# Editing a nanobody against a thioredoxin domain-containing protein

The target was a thioredoxin domain-containing protein, possibly a single domain of it, with this sequence: MPLIKNFPLPASASELPPPEPTSTDPFFLVFVTSPDPTTGQSWCPDVRAAWPVLEKTFVDAEAPRLGVVEVGQKDEWKNPTNIYRTTWKVPCIPLLIRYELVDGAMVETGRLAEGEILDEGKLGALVGRV

The site consisted mostly of loops, including a proline-rich stretch near the target's N-terminus. The binder was a nanobody that started as: QVQLQESGGGLVQPGGSLRLSCAASGDISGFDMMGWYRQAPGHQRELVAVKVLDFYTLYTESVKGRFTISRDNARKMVYLQMNSLKPEDTAVYYCNAIGSDGEHPGDDDYDYWGQGTQVTVSS

All structures and binding effects described here were computed, and none was measured. Residues are numbered sequentially along each chain, without an antibody numbering scheme.

At the start, the binder's CDR2 lay against target I4, F7, P8 and their neighbours, with polar links to target E20 and R65. CDR1 also touched target I4 and P8, while the CDR3 backbone hydrogen-bonded to target K5. Each trial edited the working design, meaning the best binder so far, and was compared with it.

## S100N

Due to S100N, the predicted interaction was reinforced, and the edit entered the working design. Neither serine nor asparagine at this CDR3 position made a lasting contact with the target, so the contacts did not explain the gain.

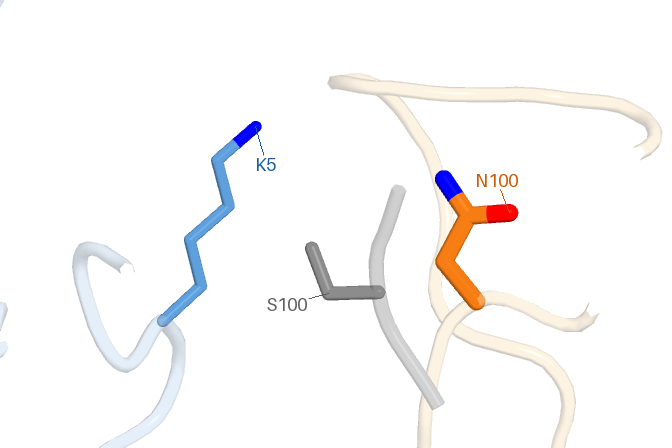
S100N near target K5, with the old side chain in gray, the new one in orange and the target in blue. Only one of the repeated predictions is pictured each time, with dashes for its possible hydrogen bonds; some don't hold up in repeat predictions, and the text doesn't count them.

## L53V

With L53V on the binder, predicted affinity decreased, and leucine stayed. This CDR2 leucine had rested against target P2 and I4, whereas valine only grazed I4. The pose shifted: binder F55 met target I4, and binder Y56 traded target P8 for L16. Valine was probably too short to cover the same nonpolar patch.

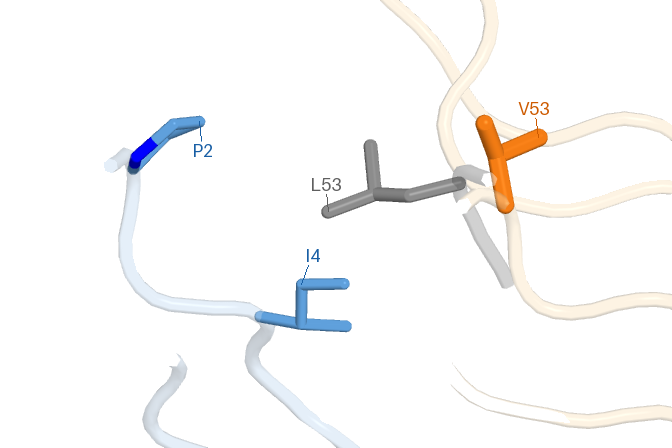
L53V beside target P2 and I4.

## V52L/L53Y/G106A

Per the model, V52L/L53Y/G106A probably impaired recognition of the target severely, and the edits were dropped. In CDR2, V52 had contacted target I4, F7 and P8, and L53 had covered target P2 and I4. In CDR3, G106 had brushed target K5. The variant could not be placed reliably. Two larger neighbouring side chains may have crowded the interface, but no single edit could be blamed.

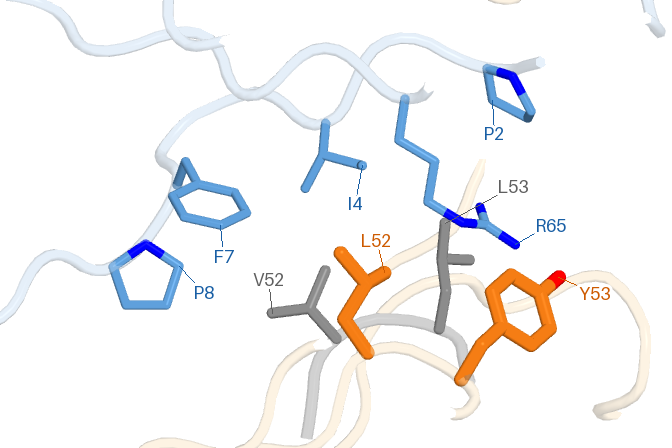
V52L and L53Y with target P2, I4, F7, P8 and R65.

## V50F

The predicted binding verdict on V50F was much worse, so valine was retained. This CDR2 residue had sat against target P8, and with phenylalanine no dependable binding pose emerged. The ring plausibly lacked room beside a proline already surrounded by binder side chains.

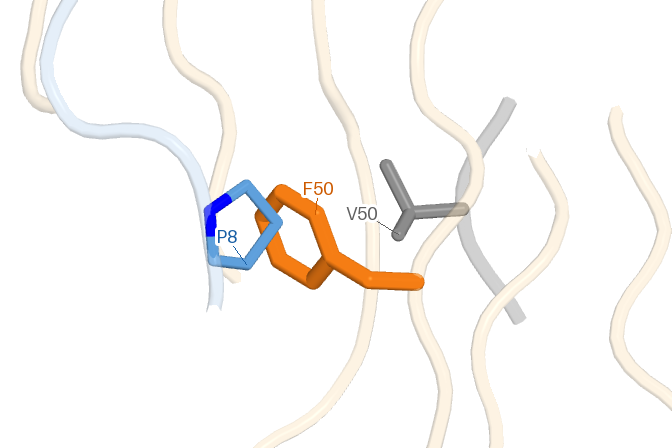
V50F next to target P8.

## V52A

Following V52A, the target was predicted to be bound far more weakly, and the edit was discarded. Valine had nestled among target I4, F7 and P8, while the alanine variant had no well-defined pose. Removing two methyl groups probably left this hydrophobic cluster underfilled.

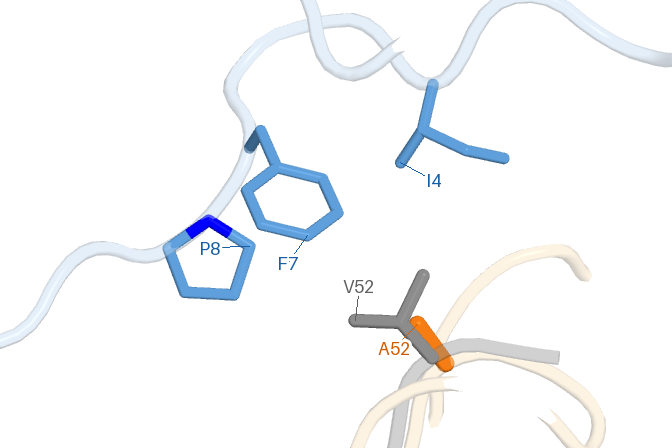
V52A laid onto the earlier pose, with target I4, F7 and P8.

## G106E

G106E left the modelled interaction essentially undisturbed and was not adopted. The CDR3 glycine had only skimmed target K5, and glutamate found no stable partner. Despite its opposite charge, it formed no lasting salt bridge with that lysine.

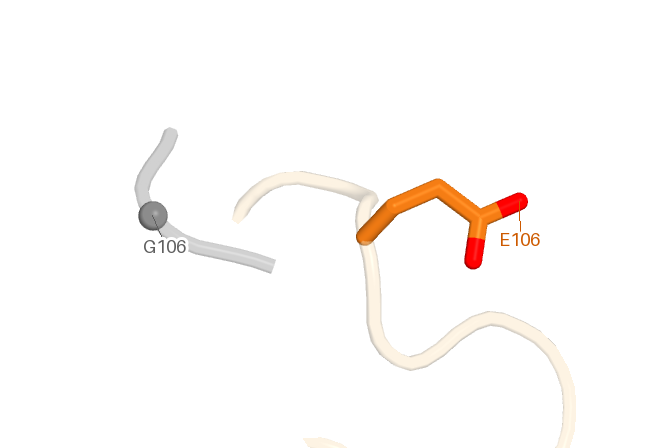
G106E in the new pose, with no target residue close enough to draw.

## D107G

With D107G on the binder, predicted affinity roughly matched that of the working design, which kept aspartate. Either residue made only glancing contact with target K5, suggesting that this CDR3 side chain contributed little at that stage.

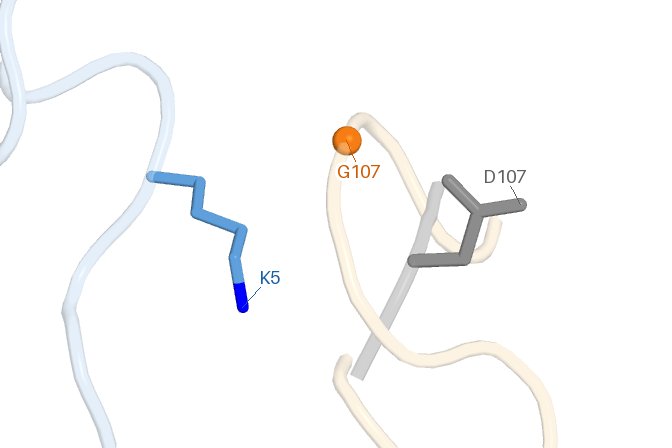
D107G in the new pose, near target K5.

## D32E/Y56R/D109S

Per the model, D32E/Y56R/D109S probably weakened recognition greatly, and the set was rejected. D32 in CDR1 had touched target I4, while D109 in CDR3 had no regular partner. Y56 in CDR2 had packed against target F7, P8 and P17 and hydrogen-bonded to the P8 backbone. The variant gave no trustworthy pose. Placing a charged arginine on that nonpolar surface was a plausible cause, though the trial did not isolate it.

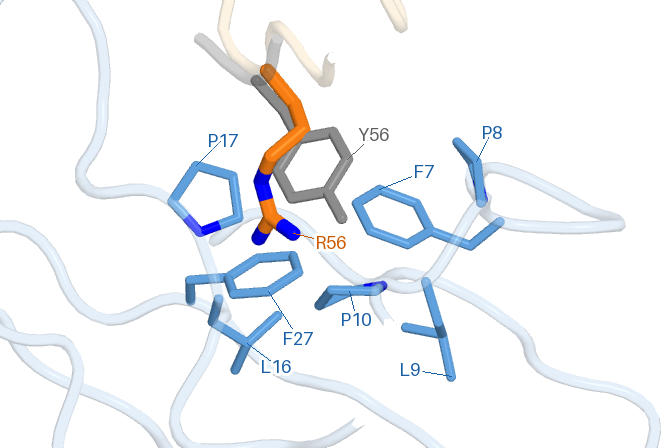
Y56R laid onto the earlier pose, with target F7, P8, P17 and nearby residues.

## P105F

The predicted binding verdict on P105F was an improvement, and the edit joined S100N in the working design. The CDR3 proline had made no sustained contact, whereas phenylalanine reached target V32, P35, Q41, S42, V47 and W51. Burying an aromatic ring in this partly hydrophobic patch probably supplied an anchor apart from CDR2.

Nearby, the backbone of binder G102 gained a hydrogen bond to target K5. Binder E103 gained one to the backbone of target L3 and also came against target E55.

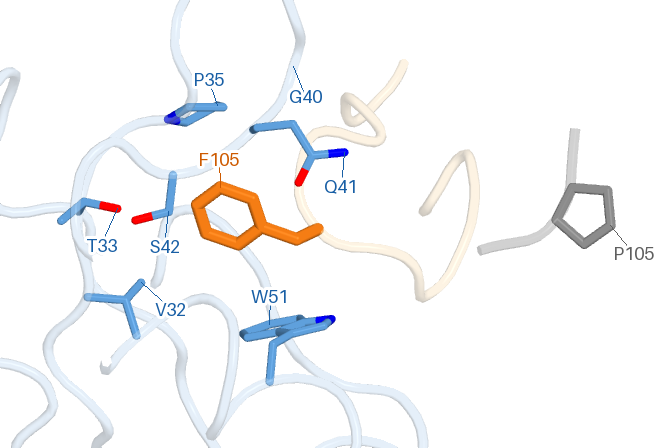
P105F in the new pose, among target V32, P35, Q41, S42 and W51.

## F55W

Following F55W, the target was expected to be bound about as well as before, and the working design stayed unchanged. Both aromatic residues at this CDR2 position lay against target F7, F27 and R65 and shared a backbone-to-backbone hydrogen bond with target E20. The larger ring found no new partners, and the salt bridge from binder D54 to target R65 disappeared.

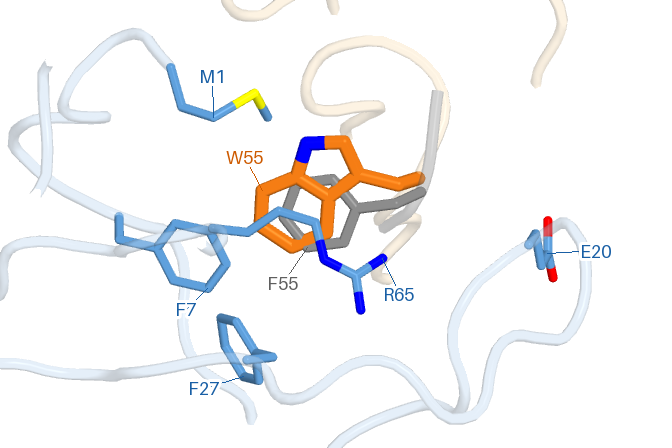
F55W with target M1, F7, E20, F27 and R65.

## Y56N

Due to Y56N, the predicted interaction was badly undermined, and tyrosine remained. It had covered target F7, P8 and P17 while hydrogen-bonding to the P8 backbone, and without it the binder's placement became uncertain. Asparagine can form hydrogen bonds too, but it probably lacked the reach and broad ring surface needed here.

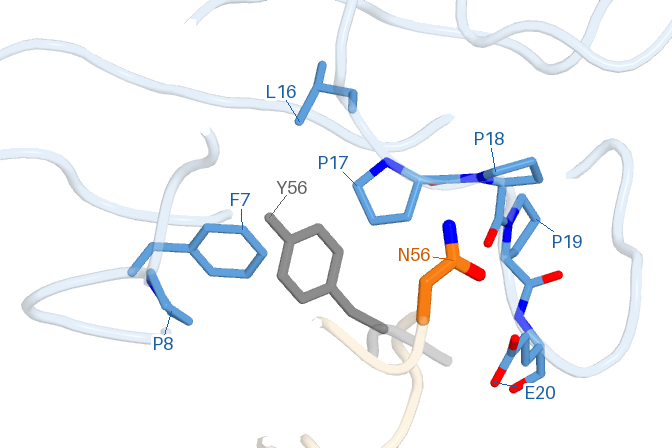
Y56N laid onto the earlier pose, with target F7, P8 and L16 through E20.

## V52T

With V52T on the binder, predicted affinity fell steeply, and the edit was set aside. No reliable pose was found in place of valine's fit against target I4, F7 and P8. Threonine has nearly the same shape but replaces a methyl with a hydroxyl, so the loss suggested a cost for burying a polar group there.

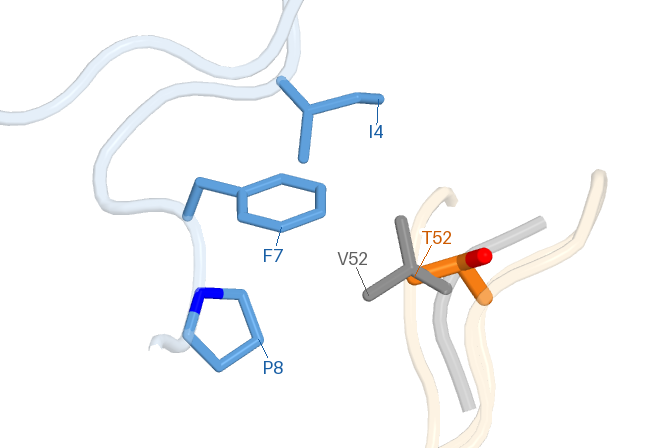
V52T laid onto the earlier pose, with target I4, F7 and P8.

## D54Y/L58M/H104Q

Per the model, D54Y/L58M/H104Q probably did major harm to recognition, and none of the edits was kept. In CDR2, D54 had formed a salt bridge with target R65, and L58 had lain along target P8, L9 and P10. In CDR3, the H104 backbone had hydrogen-bonded to target K5. Tyrosine removed the charge needed for the salt bridge, but with no credible pose the effects of the edits could not be separated.

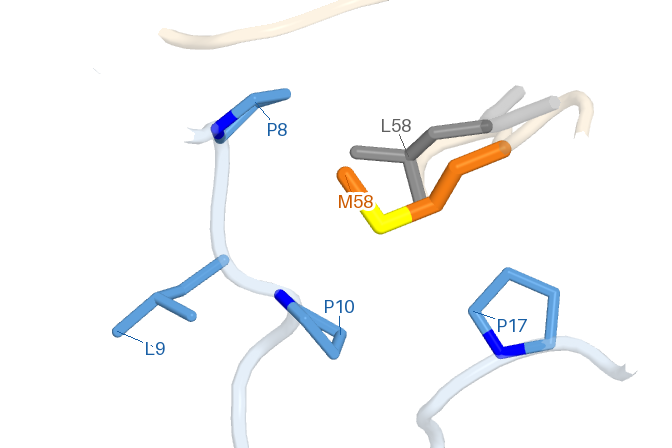
L58M beside target P8, L9, P10 and P17.

## D109Y

The predicted binding verdict on D109Y was little change, and aspartate stayed. It had by then been in light contact with target K5 and N6, whereas tyrosine pressed against N6 and hydrogen-bonded to it. Binder F55 also gained contact with target I4. However, binder D32 lost target I4, binder L53 lost target P2, and binder T57 lost its hydrogen bond to target E20. Gains and losses apparently cancelled.

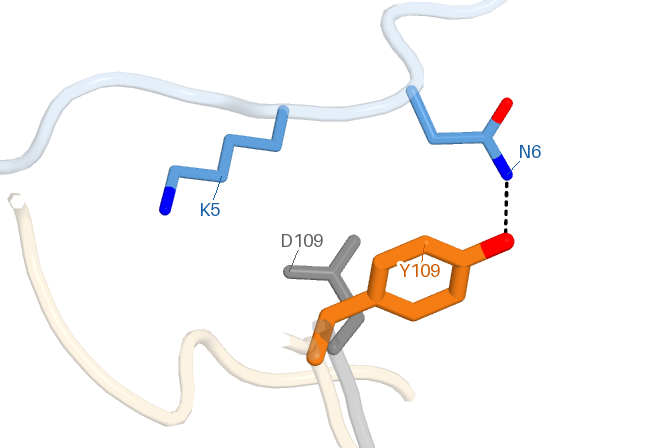
D109Y near target K5 and N6.

## V52I/F55D/E103H

Following V52I/F55D/E103H, the target was predicted to be bound far less well, and the set was abandoned. Binder V52 had filled the space by target I4, F7 and P8, and binder F55 had met target F7, F27 and R65. E103 in CDR3 had hydrogen-bonded to target L3 and W51 and leaned on target E55 and V59. The variant had no convincing pose. Exchanging an aromatic ring for a small acid may have been costly, but either other edit could have contributed.

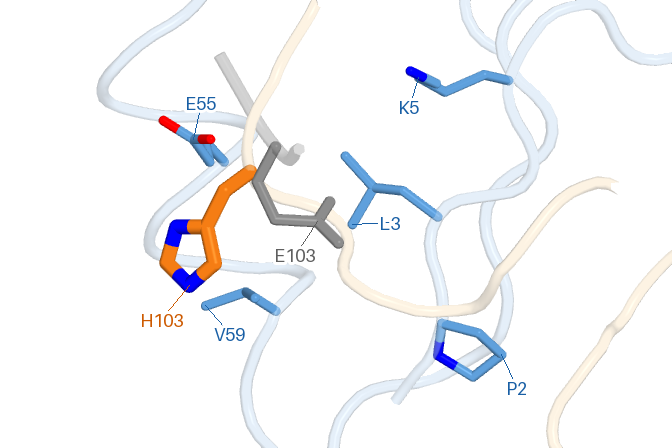
E103H with target P2, L3, K5, E55 and V59.

## Y56I

Due to Y56I, the computed interaction was heavily undermined, so tyrosine was again retained. The isoleucine variant could not be positioned with confidence. Hydrophobicity alone seemed insufficient, since isoleucine offered neither a flat ring for target F7, P8 and P17 nor a hydroxyl for the P8 backbone.

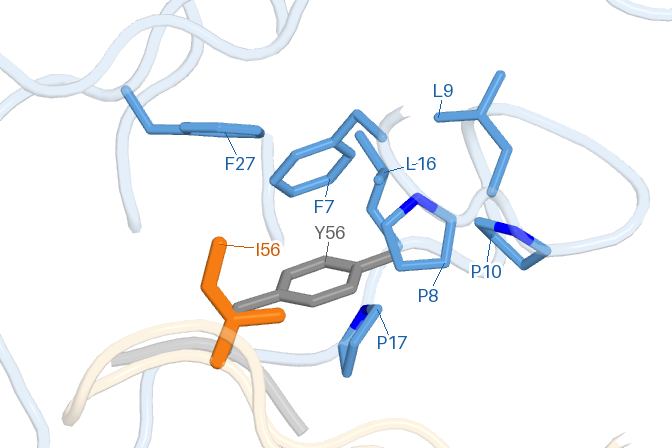
Y56I laid onto the earlier pose, with target F7, P8, P17 and nearby residues.

## M33Q/F55W/D108P

With M33Q/F55W/D108P on the binder, predicted affinity increased, and all three edits were carried forward. In CDR1, methionine had touched target I4 and P8. Glutamine kept I4, gave up P8 and added a hydrogen bond to the backbone of target K5. Binder W55 preserved the contacts of phenylalanine. In CDR3, the previously unengaged position 108 now set a proline against target K5 and N6.

Elsewhere, binder E103 gained packing against target P2 and L3, and binder D107 against target P35. Hydrogen bonds were lost from binder N100 to target L3, and from the binder G102 and D107 backbones to target K5. Because F55W alone had been neutral, the gain plausibly involved M33Q, D108P or the combination.

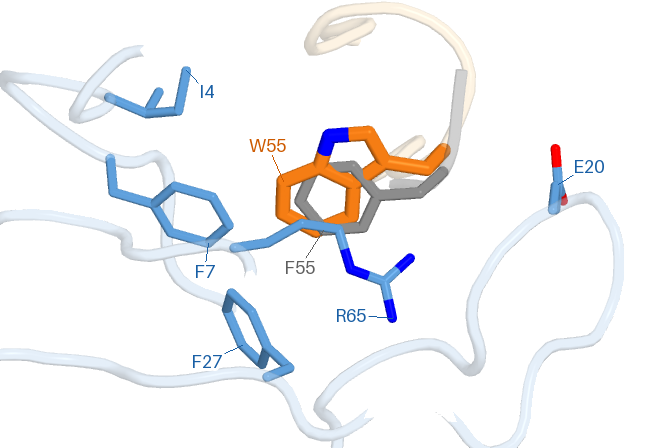
F55W with target I4, F7, E20, F27 and R65.

## M33Q/F55W/S100N/P105F/D108P

The best design overall carried these five edits. It was predicted to bind far better than the starting nanobody, and its interface was modelled with confidence.

Its sequence was: QVQLQESGGGLVQPGGSLRLSCAASGDISGFDQMGWYRQAPGHQRELVAVKVLDWYTLYTESVKGRFTISRDNARKMVYLQMNSLKPEDTAVYYCNAIGNDGEHFGDPDYDYWGQGTQVTVSS

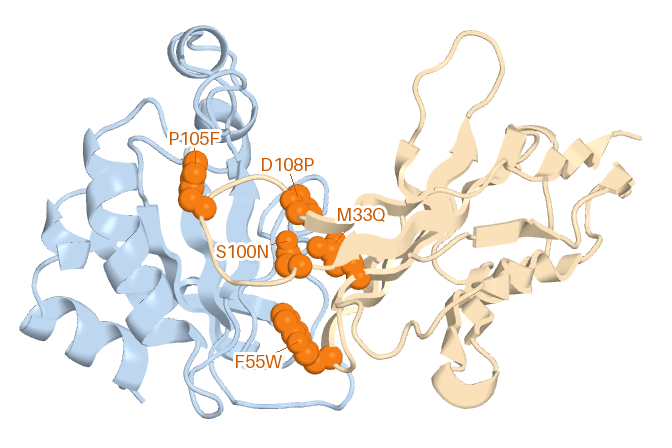
The whole final complex, with the target in pale blue, the binder in pale orange and the changed side chains as orange spheres.

## What the predictions favored

The predictions favored a closely fitted, largely hydrophobic CDR2 around target I4, F7 and P8. On the binder, that meant valines at 50 and 52, leucine's reach at 53, phenylalanine or tryptophan at 55, and tyrosine at 56. In CDR3, they favored asparagine at 100, for unclear reasons, and phenylalanine at 105 against the patch around target V32, V47 and W51. Binder Q33 and P108, both engaging target K5, were supported only as part of a combined change.

Binder positions 106, 107 and 109 tolerated the single edits tried, without benefit. The changes to avoid, by these predictions, were a bulky ring at 50, a smaller or polar residue at 52, a shorter one at 53, and loss of the tyrosine at 56.